Researcher: What is the starting design, and how does it sit on its target?

Modeller: It is a nanobody against the nickel-type superoxide dismutase maturation protease of an Acidobacteriota bacterium. All structures here, and all verdicts on binding, come from computation rather than measurement.

Researcher: Here are the sequences, each numbered sequentially, without an antibody numbering scheme.

Target: MLIGLGLFRRVRVSGHSMSPLLNDGDEVLVNMKAYVKSAPQMGDLVLSRHPLKRDLHIIKKVERMEPDGRLHLHGINHLESTDSRSFGAVGVRSILGKVVSIVATKTS

Starting nanobody: QVQLVESGGGLVQPGRSLRLSCAASGYISSNDYMAWYRQAPGKQRELVASIGPYGRINYADSVKGRFTISRDNGKNTVYLQMNSLKPEDTAVYYCNVVFKNYWGQGTQVTVSS

Co-folded model of the target and the binder:
Amino acid sequence: MLIGLGLFRRVRVSGHSMSPLLNDGDEVLVNMKAYVKSAPQMGDLVLSRHPLKRDLHIIKKVERMEPDGRLHLHGINHLESTDSRSFGAVGVRSILGKVVSIVATKTS
Amino acid sequence: QVQLVESGGGLVQPGRSLRLSCAASGYISSNDYMAWYRQAPGKQRELVASIGPYGRINYADSVKGRFTISRDNGKNTVYLQMNSLKPEDTAVYYCNVVFKNYWGQGTQVTVSS
């Protein structure tokens, strides 16, 4: 439900880059307004556009921030994560929102 | 603002057990996900275990079968029971409220002969 104007989104996790914290098939709630008035912080779990692949969205952790405001995004499962260790830092404009809860888990 | 305080670390011999506690000084909902991370010198911090609502529990492969995460919502406390400790488990262990990005100061666990 919109709290305000459609500002939370339910997003399905795909892949293993955030395992075992977020597993393939989990559904998370993303606050799409989290960063309208605030910058992302180290440790935040974020939904971001992929910097190189049109229309692909990724969920990663903010590992560190550059002095210029760009962000290094890492998956928790570094063996299964393609992230800033491969594609470098991303601009803050790529960050779509903050992951704020798990709302469903895959049980099968 | 919630403060998390870890305790229960120490020096133990391989094969022994320790129980870590993480007490929260502010409100933590039973719906919050709690986690333990650890960081050994010169290494990145790694997830050890997480516990969510309705008993949703996950473990890193390196600790499955040896460590058990649990919580006591009445005491606002999360535990990590660490059995069959190995030298590779030596690290500072941190408690965390996952989606609120709250962290404790850490407690040292050293497993050495």

Modeller: In CDR3, the nanobody's Phe99 lies against target Leu45 and the strand from Val99 to Ile102. Its Asn101 rests on target Gly43 and hydrogen-bonds to Asp44 and the backbone of Met42. The nanobody's Leu47, Asn58 and Val98 gather around the target's Pro20–Leu21 loop, with Asn58 also hydrogen-bonding to target Asn23. In CDR1, Tyr33 meets target Ile102.

Researcher: What does Lys100→Pro do in the nanobody's CDR3?

Modeller: It is predicted to weaken binding greatly. Lys100 has no steady contact with the target, yet with proline the complex cannot be placed reliably. Proline restricts the backbone, so it may disturb the nanobody's neighbouring Phe99 and Asn101.

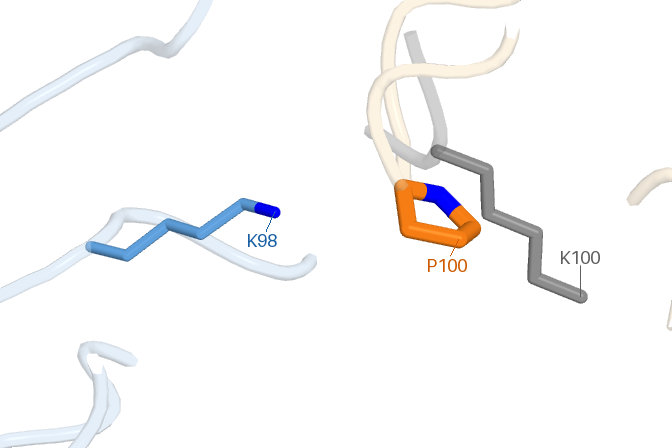
Lys100→Pro near target Lys98, with the old side chain gray, the new one orange and target residues blue. Each close-up shows one of several predicted models, with close polar atoms joined by dashes; the text counts only contacts that most of the models share.

Researcher: And Phe99→Met, next door?

Modeller: That candidate is predicted to bind much worse. The ring's contacts with target Leu45 and Val99 through Ile102 give way to an uncertain pose. Methionine is also hydrophobic, but its flexible chain probably cannot replace a broad, rigid ring.

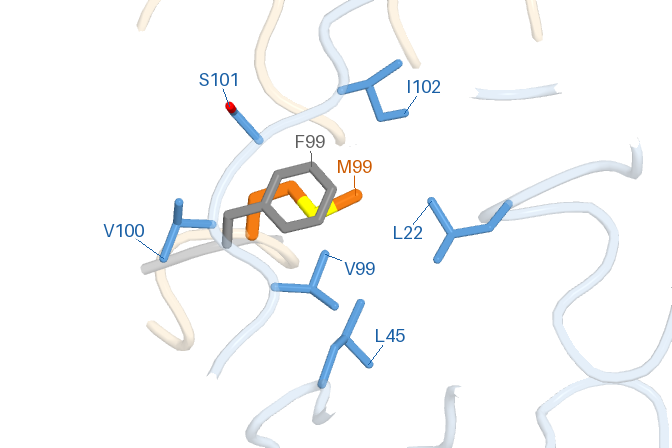
Phe99→Met among target Leu22, Leu45 and Val99 through Ile102.

Researcher: How about Arg56→Asn, in CDR2?

Modeller: The mutation is predicted to be harmful. Arginine only grazes target Thr105, while asparagine grazes Thr105 and Ile102. It gives up length and positive charge, but these faint contacts do not explain the loss.

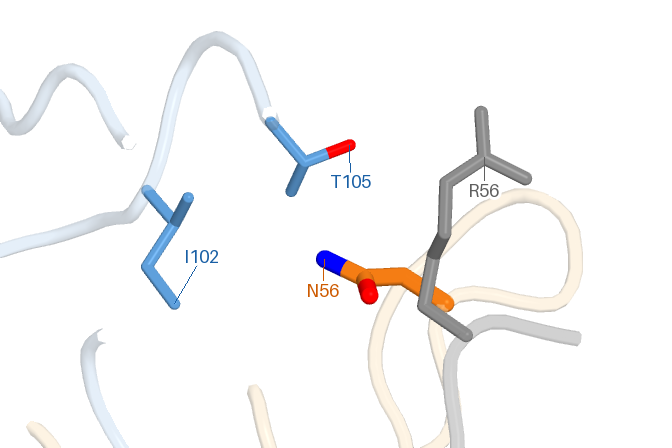
Arg56→Asn beside target Ile102 and Thr105.

Researcher: What happens with Lys100→Gly?

Modeller: This is predicted to strengthen binding, and it becomes the working design. Glycine merely brushes target Lys98, and the larger shifts lie elsewhere. The nanobody's Tyr33 leaves target Ile102 to lie against Leu21 and hydrogen-bond to its backbone. Its Pro53 now meets Ile102, while its Asn58 loses the bond to target Asn23. Glycine may give CDR3 the freedom to settle, which proline would deny.

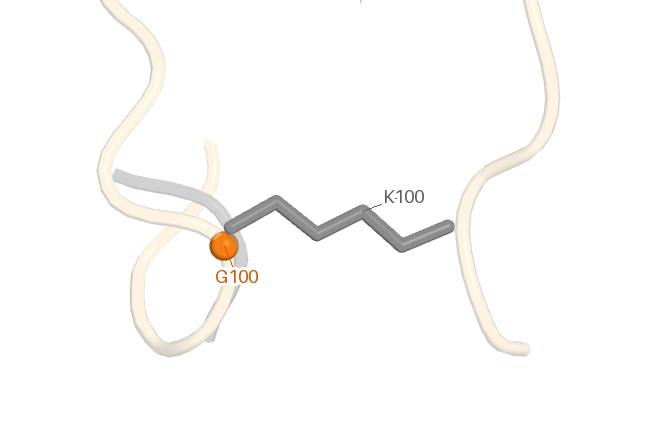
Lys100→Gly, with no target residue close enough to be drawn.

Researcher: What about Arg56→Lys?

Modeller: That candidate is expected to be a weaker binder. In the working design, Arg56 lies against target Asn23 and Thr105 and forms a salt bridge with Asp26. Lysine keeps only the bridge. Elsewhere, Tyr33 regains target Ile102 and Asn58 bonds to the backbone of target Pro20. Charge alone seems insufficient without arginine's broad, flat tip.

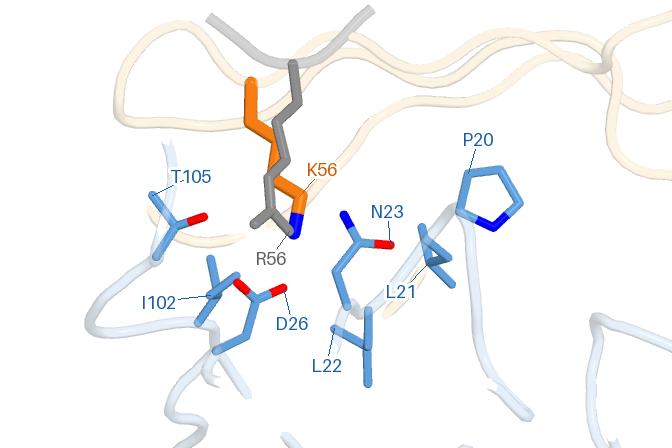
Arg56→Lys near target Asn23, Asp26 and Thr105.

Researcher: How does Phe99→Leu fare?

Modeller: It is predicted to destabilize the complex severely. Phe99 now also reaches target Leu22, which leucine misses while keeping the other contacts. Tyr33 picks up target Ile102, but Tyr54 loses a hydrogen bond to the backbone of target Val103, and Arg56 leaves target Thr105. The smaller side chain probably underfills the site, with effects reaching CDR2.

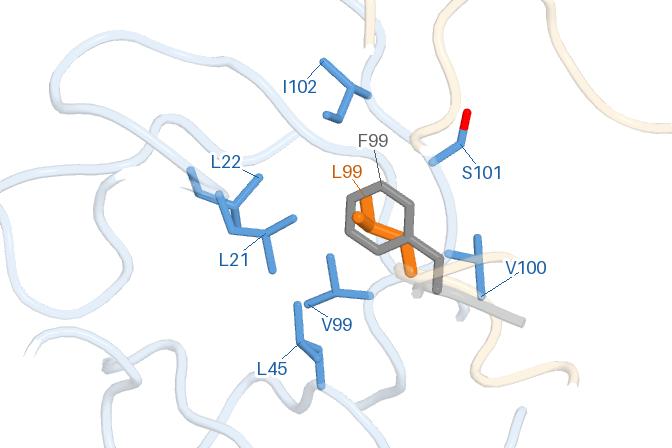
Phe99→Leu among target Leu22, Leu45 and Val99 through Ile102.

Researcher: And Arg56→Asn, now with Gly100 in place?

Modeller: It is predicted to bind worse here too. Asparagine loses target Asp26 and Asn23 and only skims Thr105, presumably because it is short and uncharged. Tyr33 trades its bond to target Leu21 for contact with Ile102, and Tyr54 lets go of target Val103's backbone and of Thr105. New hydrogen bonds from Asn58 to target Pro20 and Asn23 apparently do not compensate.

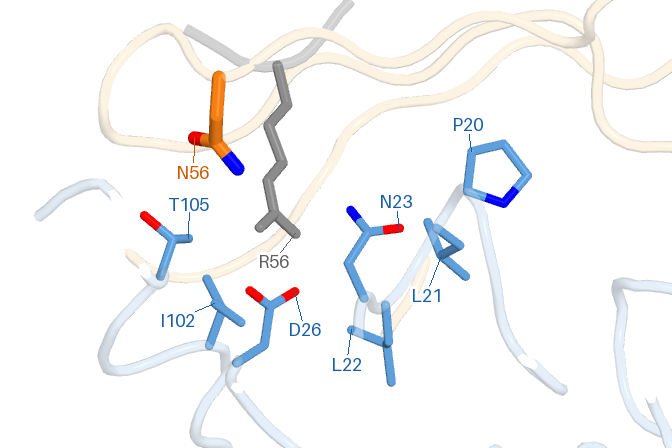
Arg56→Asn near target Asn23, Asp26 and Thr105.

Researcher: What does Asn58→Trp do, also in CDR2?

Modeller: The mutation is predicted to be helpful, so it joins Gly100 in the working design. Both side chains rest against target Pro20, and no new partner appears. Aromatic rings stack well on proline, so tryptophan probably makes more of the same contact.

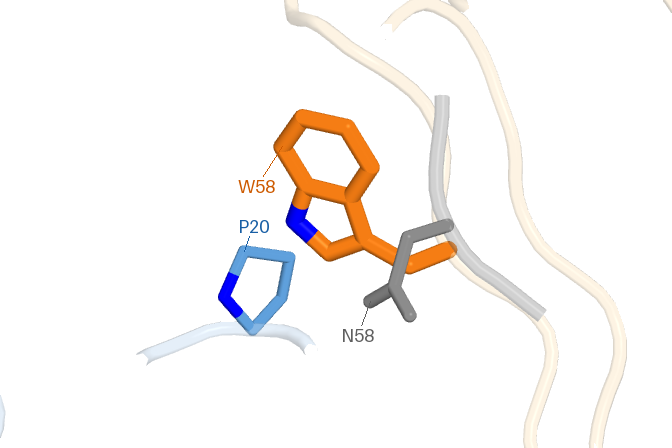
Asn58→Trp beside target Pro20.

Researcher: Back in CDR3, what about Asn101→Ile?

Modeller: This is expected to be a far weaker binder. Asn101 sits against target Gly43 and hydrogen-bonds to Asp44 and the backbone of Met42, whereas isoleucine leaves no trustworthy pose. Its side chain cannot form hydrogen bonds, which likely removes a polar anchor.

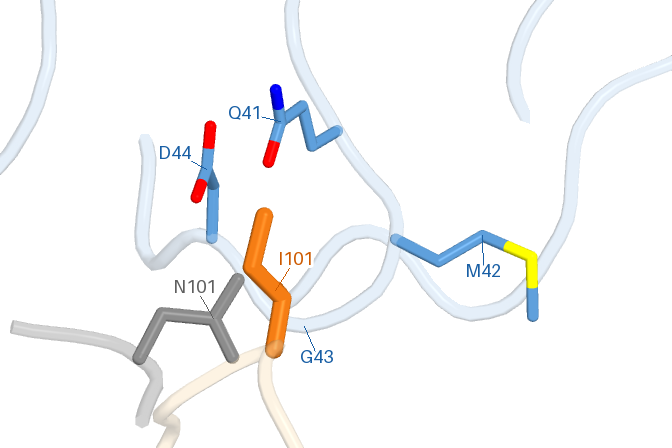
Asn101→Ile, laid onto the earlier design's pose, beside target Gln41, Met42, Gly43 and Asp44.

Researcher: How does Phe99→Leu behave alongside Trp58?

Modeller: It is predicted to weaken binding. Leucine keeps only target Val100 and Ser101, giving up Leu22, Leu45, Val99 and Ile102. Those lost partners are all hydrophobic, again suggesting that it takes the ring to span this patch.

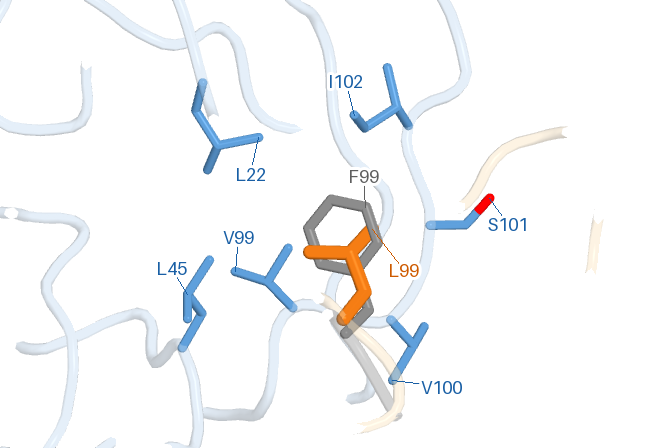
Phe99→Leu with target Leu22, Leu45 and Val99 through Ile102.

Researcher: And Asn31→Gly, in CDR1?

Modeller: That is predicted to stabilize the complex, and the working design takes it on. Asparagine only brushes target Ser101 and Ile102, while glycine makes a backbone-to-backbone hydrogen bond with Ile102. Dropping the side chain plausibly lets the loop approach or turn toward the target strand.

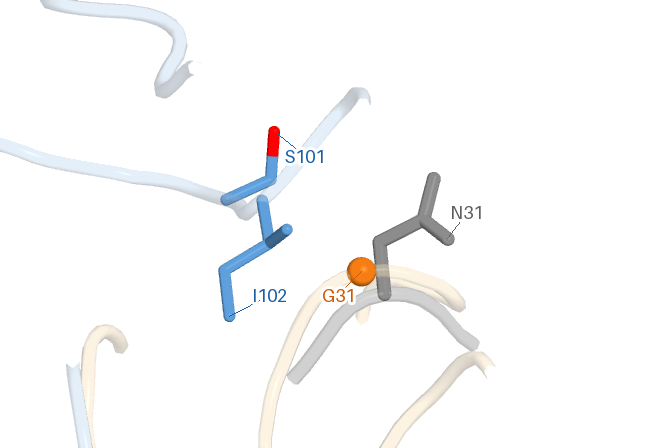
Asn31→Gly beside target Ser101 and Ile102.

Researcher: What does Tyr54→Gly do in CDR2?

Modeller: The candidate is predicted to bind worse. Tyr54 lies along target Ile102, Val103, Thr105 and Ser108 and hydrogen-bonds to the backbone of Val103. Glycine holds none of these steadily. Arg56 gains contact with target Thr105, but that seems a poor exchange for a whole ring.

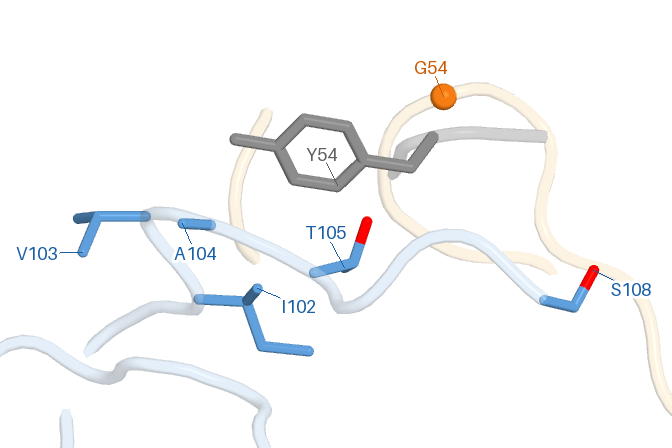
Tyr54→Gly beside target Ile102 through Thr105 and Ser108.

Researcher: And Tyr54→Ser?

Modeller: Serine is also predicted to be harmful. It makes no lasting contact with the target, and Arg56 again picks up target Thr105. Serine has a hydroxyl, as tyrosine does, but apparently lacks the reach and surface this position needs.

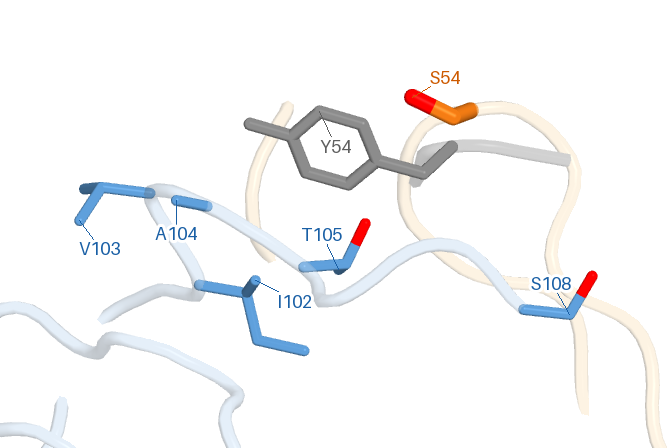
Tyr54→Ser beside target Ile102 through Thr105 and Ser108.

Researcher: What about Val98→Phe, in CDR3?

Modeller: It is predicted to destabilize the complex. Valine touches target Leu21, and phenylalanine keeps that and adds Leu45, so the contacts do not account for the result. The ring may be too bulky for the space.

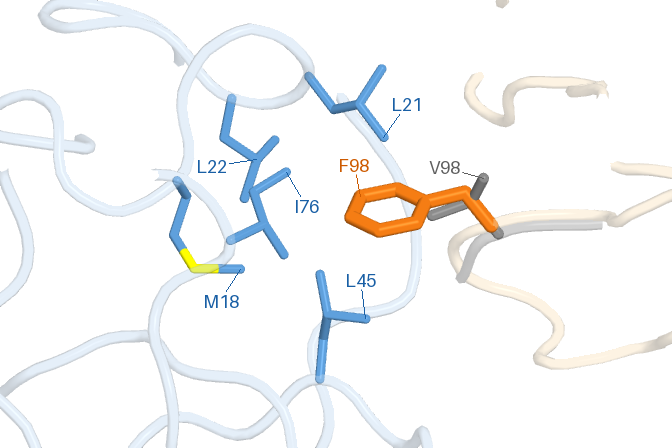
Val98→Phe among target Met18, Leu21, Leu22, Leu45 and Ile76.

Researcher: How does Pro53→Ile come out, in CDR2?

Modeller: It is predicted to bind far worse. Both residues lie against target Ile102, so the contacts offer no explanation. Proline may hold CDR2 in a shape that positions the nanobody's Tyr54 and Arg56.

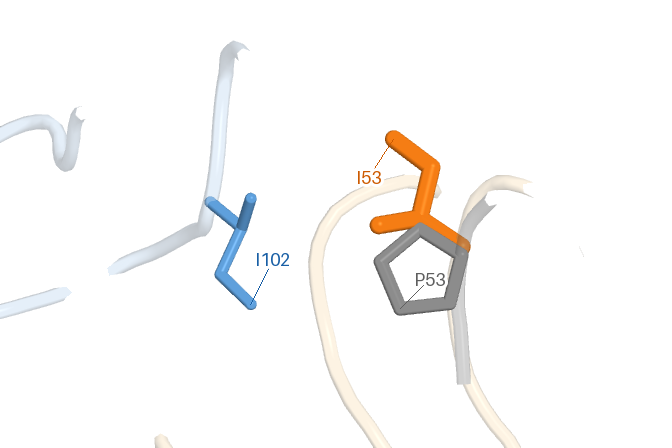
Pro53→Ile beside target Ile102.

Researcher: And Tyr33→Ile, in CDR1?

Modeller: This is expected to be a stronger binder, and it becomes the working design. Isoleucine keeps tyrosine's contacts with target Leu21 and Ile102 but gives up the hydrogen bond to Leu21's backbone. Meanwhile, Arg56 gains contact with target Asn23, and Val98 with target Leu45. A compact hydrophobic side chain may fit better here and let its neighbours close in.

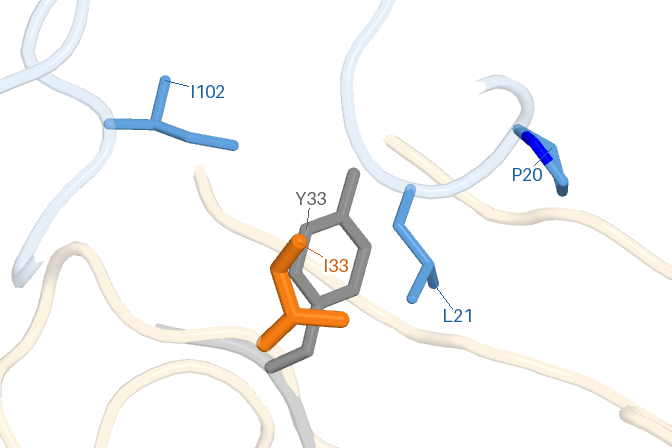
Tyr33→Ile near target Pro20, Leu21 and Ile102.

Researcher: Which design is best overall?

Modeller: The one combining Asn31→Gly, Tyr33→Ile, Asn58→Trp and Lys100→Gly. It is predicted to bind far better than the start, with a confidently modelled interface.

Its sequence is: QVQLVESGGGLVQPGRSLRLSCAASGYISSGDIMAWYRQAPGKQRELVASIGPYGRIWYADSVKGRFTISRDNGKNTVYLQMNSLKPEDTAVYYCNVVFGNYWGQGTQVTVSS

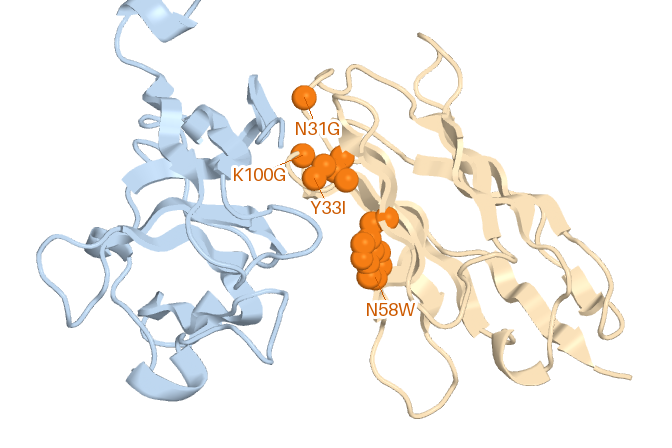
The whole final complex, with the target pale blue, the nanobody pale orange and side chains that differ from the start as orange spheres.

Researcher: So what does this target want from a binder?

Modeller: The predictions favor hydrophobic side chains of the right shape. The nanobody's Phe99 spans target Leu22, Leu45 and Val99 through Ile102. Compact Ile33 and Val98 flank target Leu21, while Trp58 and the framework's Leu47 cover target Pro20.

They also favor well-placed polar partners: Asn101 for target Asp44 and the Met42 backbone, Arg56 for target Asp26, and Tyr54, whose ring lies along target Ile102 to Thr105 and which bonds to Val103's backbone. Loop shape seems to matter too, with Pro53 kept, Gly100 in CDR3, and Gly31 pairing with target Ile102's backbone.

They argue against methionine or leucine at nanobody position 99, tiny residues at 54, lysine or asparagine at 56, phenylalanine at 98, proline at 100, and isoleucine at 53 or 101.